The target is a DUF2147 domain-containing protein from Alphaproteobacteria.

Target sequence: MHFLKLTTLALGSSAAIVAASPVLAADPGALAGSWRTPAKHGVVEIERCGGSICGKLVSSENILKNPELKDINNKDASKRDRRLKGLQILGGFKQDGNAWSGGTIYNPEDGGTYKATITPAGADTLKLKGCIVWPLCKTQTWTRIK

Starting minibinder sequence: DEEYADRLIDIIAKYIYKDDPESIKIVIEALKLVREYYEKKGEESEEERNGLESLIRGWEEKLKALQ

Backbone model:
């Protein structure tokens, strides 16, 4: 994990086909679709939600074994009866150039909600940076499911 | 290695919201190991180093308040 020290490469260097209008940056619909996460064979469905993006946990190794799994590790006891399948885990993002920042990701395994930034890395790859408390961050690579 | 730092961060995440003195000590110890790892790698910015020192100090004060 190269958190703290990664030289941030904005994805701007790959915009070789700029025959289109200057409004191509930060399209909410560009991230829409199904994405595979690196842990637990997770699948997150991303969609537009207003001027933002939202993500729902639609599958994982544990959800496949038991689709009725509940959000038992949530720090809020009143939320522990929520089903994990279909639970919104990404929300609150704002456009920030070609990235989506200021949002959060919920991790039902530890019950934690983490500040997050989502950066497209090509049409079929995104980087999700999640921080427990700055400067302690981890970056995941998610890949689109066709 | 990156996996070492990731494991330390996972330990911090597990205990960071607990308020008992033993959990607080675990967080402090893990934060200090993260600091040592980054000092050895030499890749953190001054701002990041100061932020990590501030976290350690803050958690040490939290422990002190609980005696």
């Amino acid at each position: 994990m190269h958190f703290l020290k990664l030289t941030t490469l904005a994805l701007g260097s790959s915009a070789a086909i700029v025959a289109a209008s200057p409004v191509l940056a930060a399209d909410p619909g560009a991230l829409a679709g199904s994405w595979r996460t690196p842990a637990k064979h997770g699948v997150v469905e991303i969609e537009r939600c207003g001027g933002s993006i939202c993500g729902k946990l639609v599958s994982s190794e544990n959800i496949l074994k038991n689709p009725e799994l509940k959000d038992i590790n949530n720090k809020d006891a009143s939320k522990r009866d929520r089903r994990l399948k279909g639970l919104q885990i990404l929300g609150g993002f704002k456009q920030d150039g070609n990235a989506w920042s200021g949002g959060t990701i919920y991790n039902p395994e530890d019950g934690g909600t983490y500040k997050a930034t989502i950066t497209p890395a090509g049409a079929d790859t995104l980087k999700l940076k999640g921080c427990i408390v700055w400067p302690l961050c981890k970056t995941q690579t998610w890949t689109r499911i066709k | 290695d990156e996996e070492y730092a990731d494991r330390l961060i996972d330990i911090i995440a597990k205990y960071i919201y607990k308020d008992d003195p033993e959990s607080i000590k675990i967080v402090i110890e893990a934060l200090k190991l993260v600091r040592e790892y980054y000092e050895k790698k030499g890749e953190e910015s001054e701002e990041e180093r100061n932020g990590l020192e501030s976290l350690i100090r803050g958690w040490e004060e939290k422990l002190k308040a609980l005696q």

All structures and effects on binding described here come from structure prediction, and none has been measured at the bench.

## Step 1: E44->Q

The edit E44->Q, in a binder loop, is predicted to be harmless but no help. Glutamine removes a negative charge while keeping the side chain's size, and neither residue holds a consistent contact with the target. The binder settles in a different position, with no advantage, so the starting sequence remains the working design.

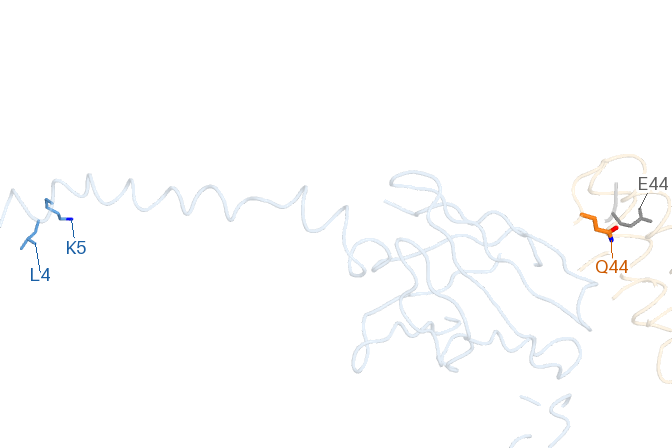
Binder edit E44->Q with target L4 and K5, showing the old side chain in gray, the new one in orange and target residues in blue. Dashes in these pictures mark polar contacts in a single prediction; the description keeps to bonds found in a majority of the models.

## Step 2: E43->D

Next door in the same loop, E43->D leaves predicted binding about where it was. The glutamate only grazes target K5, and the shorter aspartate has no regular partner, with the binder again repositioned. That brush with the lysine probably contributes little. We keep E43.

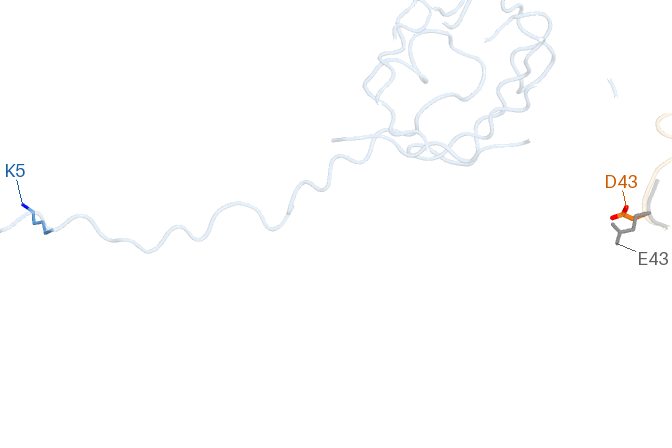
Binder edit E43->D, shown with target K5.

## Step 3: L55->K

In the binder's helix 3, L55->K brings a large predicted loss. The leucine rests against target V133 and L136, both hydrophobic strand residues, and with lysine the binder can no longer be placed reliably. The likely reason is that a charged amine would have to give up water to sit on this patch, with nothing there to compensate it. L55 stays.

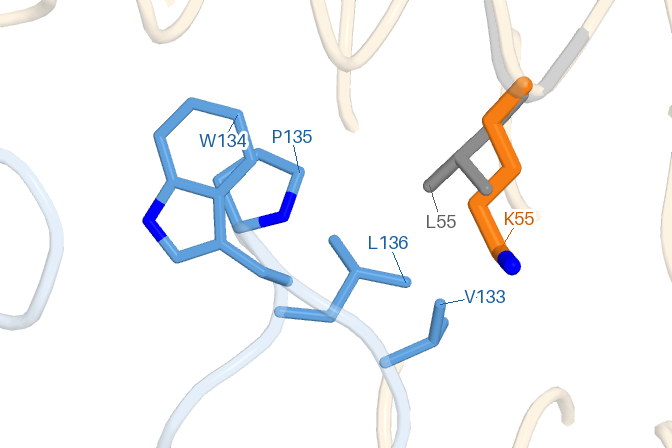
Binder edit L55->K laid onto the earlier design's pose, with target V133, W134, P135 and L136.

## Step 4: E48->M

E48->M, also in helix 3, performs on a par with the working design in silico. The glutamate lies against target loop residues W134 and P135. Methionine retains only P135, while the binder moves and its L52 also meets that proline. The new packing may simply offset the old, and the edit is not taken forward.

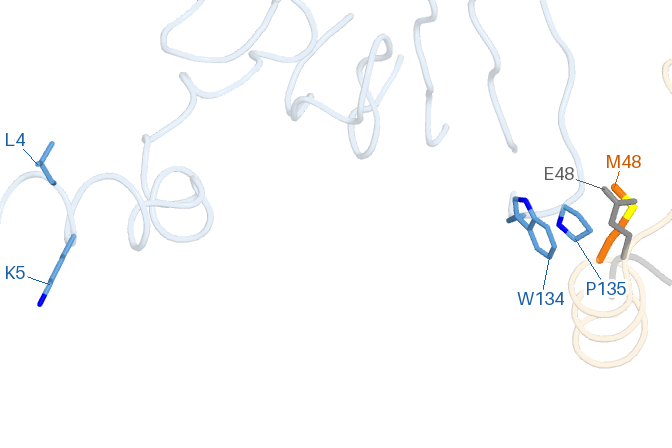
Binder edit E48->M with target W134 and P135, along with L4 and K5.

## Step 5: E48->K

Reversing the charge with E48->K is predicted to be neutral. Although the binder's placement changes, lysine lies against target W134 and P135 just as glutamate does. This suggests that the rings use the aliphatic stem common to both side chains and care little about the charge at its tip. The working design keeps E48.

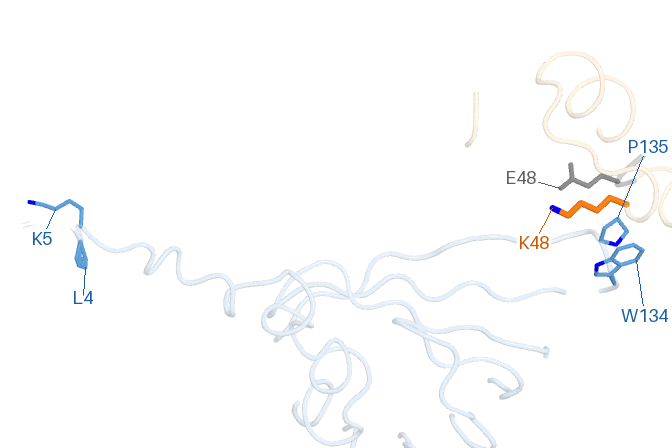
Binder edit E48->K with target L4, K5, W134 and P135.

## Step 6: D6->T

In helix 1, D6->T is expected to hurt. The aspartate sits against target K138, whereas the threonine variant has no dependable docking from which to read contacts. An acid beside that lysine may be electrostatically useful, and a beta-branched threonine is also a modest helix former. Either could contribute, and D6 is retained.

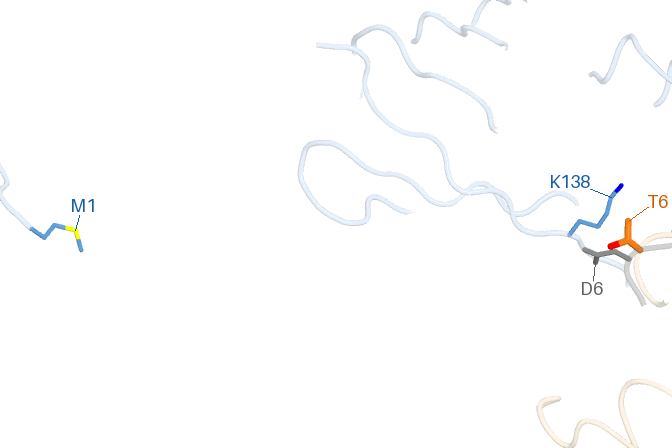
Binder edit D6->T with target M1 and K138.

## Step 7: Y38->R

With Y38->R in helix 2, the design is predicted to bind better. The tyrosine makes only glancing contact with target L4. In the variant the binder resettles, and arginine forms a hydrogen bond to the backbone of target P135. Proline's carbonyl is a good acceptor for a guanidinium group, so the gain plausibly comes from a directional anchor beside the hydrophobic patch. R38 enters the working design.

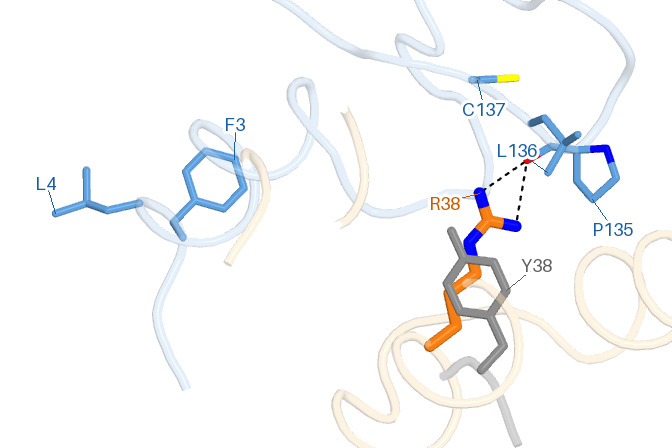
Binder edit Y38->R with target F3, L4, P135, L136 and C137.

## Step 8: D6->W and I12->M

Together, the helix 1 edits D6->W and I12->M underperform badly in silico. Binder D6 normally meets target K138, and binder I12 nestles against target I132 and L136. The variant gives no trustworthy arrangement of the complex. Losing the acid would fit step 6, but the bulk of tryptophan or the flexibility of methionine could matter too. Neither edit is kept.

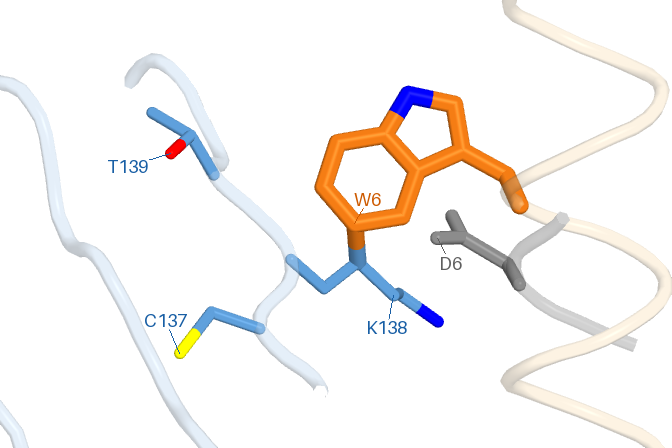
Binder edit D6->W with target C137, K138 and T139.

## Step 9: A13->Q

A13->Q, in helix 1, yields no appreciable predicted gain or loss. Alanine contacts target I132. Glutamine preserves that contact, leans on target Y114, and hydrogen bonds to both Y114 and target D110. The interface looks richer, but those bonds may only repay the cost of desolvating and ordering a flexible polar side chain. A13 stays.

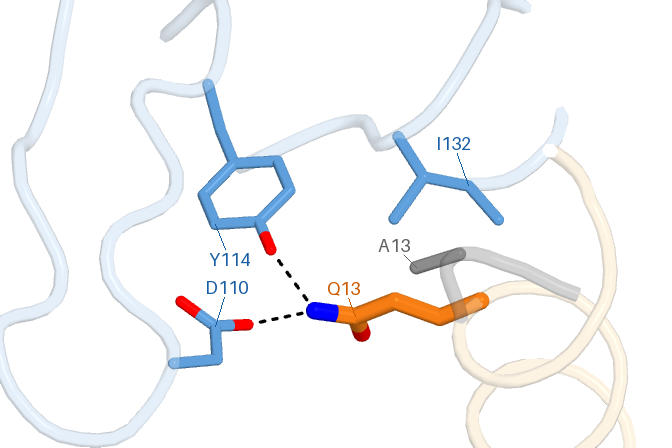
Binder edit A13->Q with target D110, Y114 and I132.

## Step 10: Y17->H and E48->V

Pairing Y17->H in a binder loop with E48->V in helix 3 is predicted to be harmless. The tyrosine's faint contact with target I132 disappears with histidine, and valine keeps target P135 while letting go of W134. Unless the edits offset each other, neither lost contact seems to matter much. The working design is unchanged.

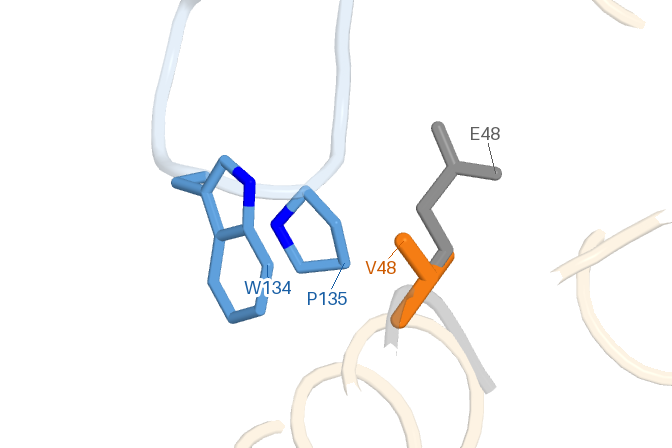
Binder edit E48->V with target W134 and P135.

## Step 11: E48->V and G51->F

When E48->V comes with G51->F, both in helix 3, the design is predicted to bind worse. Valine here contacts target W134 and P135, and phenylalanine presses against the same residues, which glycine hardly reaches. Meanwhile binder L55 loses target V133.

Since valine is tolerated in step 10, suspicion falls on the phenylalanine, whose ring may prop the helix away from the strand. It is not tested alone, however, and both edits are dropped.

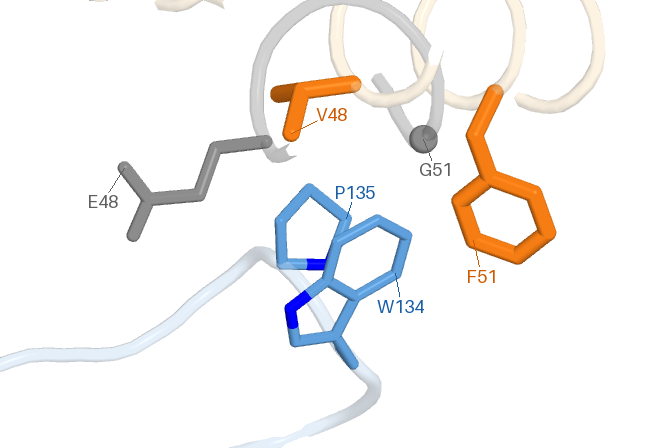
Binder edits E48->V and G51->F with target W134 and P135.

## Step 12: I16->W

I16->W, at the end of helix 1, outperforms the working design in silico. Isoleucine just skims target V133, while tryptophan spreads across target I132, V133 and L136. Binder I12 gives up its contact with target L136, but the broad indole apparently more than makes up for that by covering hydrophobic surface beyond isoleucine's reach. W16 is carried forward with R38.

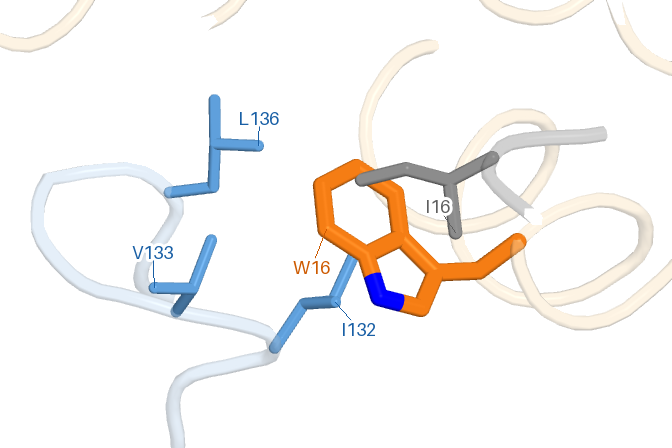
Binder edit I16->W with target I132, V133 and L136.

## Step 13: L31->V

In helix 2, L31->V is expected neither to help nor to hurt. The smaller valine still reaches target L136, as leucine does. Elsewhere, binder I12 regains target L136, and binder E47 and L52 pick up target W134 and P135, respectively. These additions bring no net predicted benefit, so the edit is set aside.

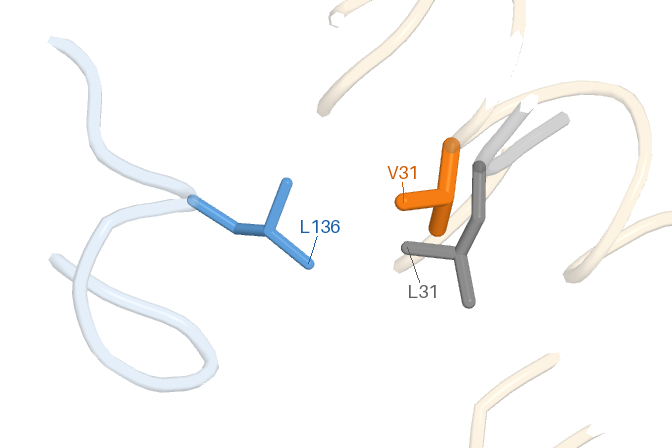
Binder edit L31->V with target L136.

## Step 14: I9->E and E48->F

The combination of I9->E in helix 1 and E48->F in helix 3 is predicted to be very harmful. Beforehand, binder I9 lies against target I132 and K138, and binder E48 against target W134 and P135. Afterward the binder finds no convincing placement.

Position 48 has accepted several side chains, which makes a carboxylate in the hydrophobic seat of I9 the likelier cause. An aromatic ring at 48 cannot be cleared on this evidence, though. Both edits are discarded.

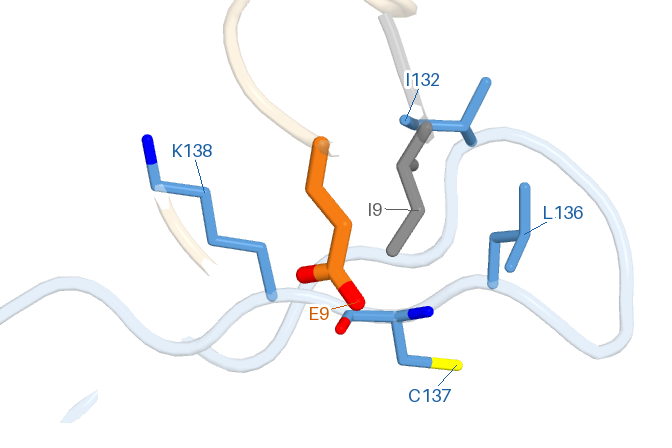
Binder edit I9->E with target I132, L136, C137 and K138.

## Step 15: A13->F

A13->F, in helix 1, produces a predicted loss. In the current working design alanine already touches target Y114 and I132. Phenylalanine has the same partners, and binder I9 comes away from target I132. A rigid ring may crowd a site where the flexible glutamine of step 9 could adapt, although that step preceded W16. We keep the alanine.

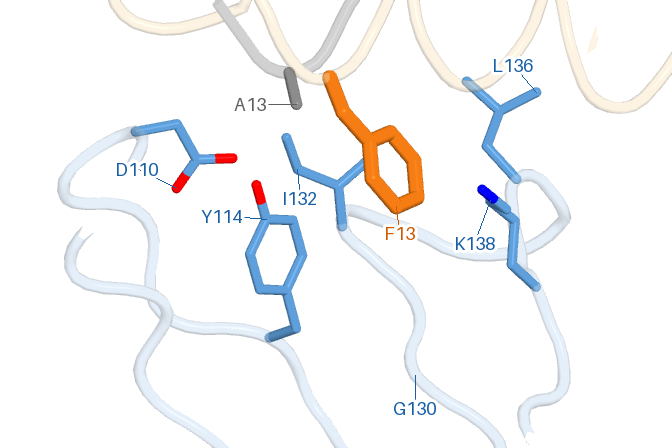
Binder edit A13->F with target residues including D110, Y114, I132 and K138.

## Step 16: L31->E

The helix 2 edit L31->E is predicted to be helpful. Leucine sits against target L136, whereas glutamate only brushes it, and binder I12 recovers its own contact with that residue. The same recovery brings no gain in step 13, so the contacts do not really explain this result. Position 31 evidently need not be hydrophobic, and E31 joins W16 and R38 in the working design.

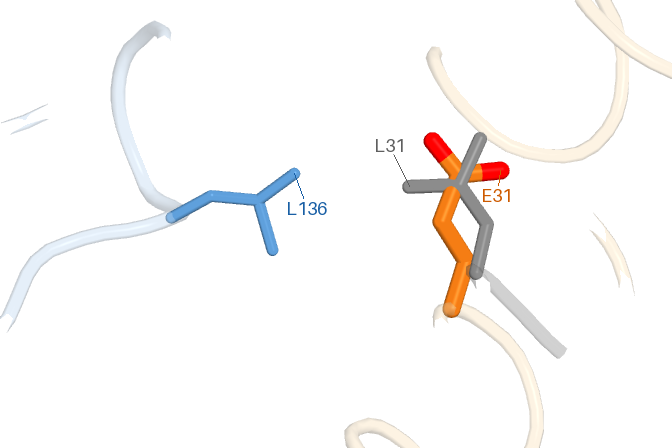
Binder edit L31->E with target L136.

## Step 17: V34->L and L55->I

V34->L in helix 2 and L55->I in helix 3 together give a predicted gain. Position 34 stays at the fringe of target L136, and isoleucine at 55 keeps leucine's partners, target V133 and L136. Binder I9 trades target I132 for K138.

With the edited residues' partners unchanged, a subtle improvement in fit is a reasonable guess, but neither edit can be credited separately. Unlike the lysine of step 3, isoleucine keeps position 55 nonpolar. Both edits are adopted.

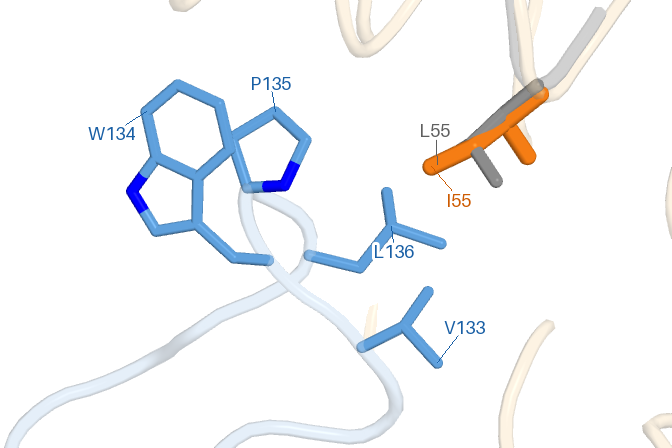
Binder edit L55->I with target V133, W134, P135 and L136.

## Step 18: D6->E and D10->A

With D6->E and D10->A in helix 1, the design is predicted to bind far worse. Glutamate at 6 still lies against target K138, but alanine at 10 loses the aspartate's salt bridge to that lysine and finds no other lasting contact. Binder I9 also parts from target L136 and K138.

The salt bridge probably helps hold this stretch of helix in register, and an acid at 6 does not appear to replace it. The longer glutamate may share the blame, and neither edit is kept.

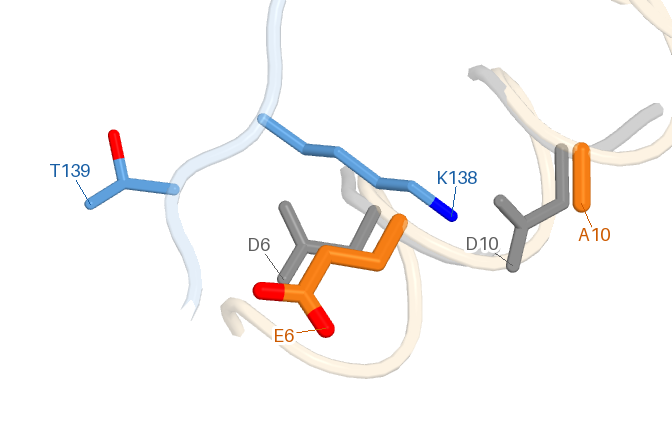
Binder edits D6->E and D10->A with target K138 and T139.

## The resulting design

The best design of the run carries I16->W, L31->E, V34->L, Y38->R and L55->I. It is predicted to bind far better than the starting sequence, and its interface is modelled with confidence.

Final sequence: DEEYADRLIDIIAKYWYKDDPESIKIVIEAEKLLREYREKKGEESEEERNGLESIIRGWEEKLKALQ

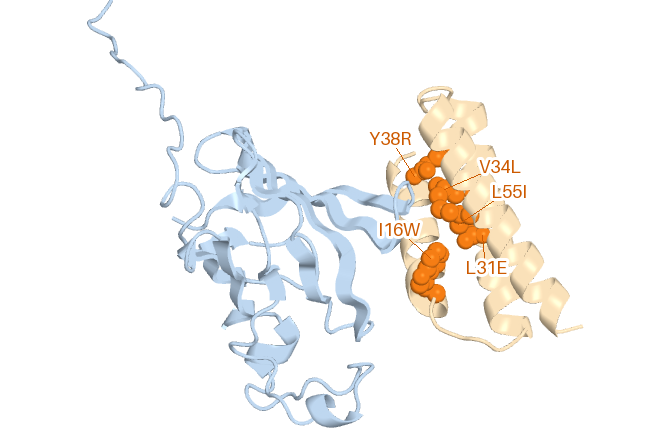
The whole final complex, with the target in pale blue, the binder in pale orange and the side chains that differ from the start as orange spheres.

## What this target wants from a binder

The predictions favor hydrophobic cover over target I132, V133 and L136. Binder W16 spans that patch, I12 meets target I132 and L136, and binder I55 approaches target V133 and L136 from helix 3. Binder I9 extends the cover along target L136, C137 and K138. A large aromatic suits position 16, while aliphatic side chains appear to suit 9, 12 and 55, though 9 and 12 are changed only alongside other edits.

Around this patch, the predictions favor specific polar partners: an arginine at binder position 38 for the backbone of target P135, and aspartates at binder positions 6 and 10 for target K138, with D10 making the salt bridge. Alanine is enough at binder position 13, against target Y114 and I132. Binder position 48, beside target W134 and P135, tolerates either charge or a methionine, and binder position 31 does best with glutamate among the residues tried, for unclear reasons. Binder Y17 touches target K75 in the final model, but the value of that contact is untested.

The changes to avoid, by these predictions, are lysine at binder position 55 and probably a charge at 9, removal of the acids facing target K138, and a bulky ring at binder position 13 or, probably, 51. Added bulk is favored where it reaches uncovered hydrophobic surface, as at 16, but extra contacts alone do not ensure a predicted gain.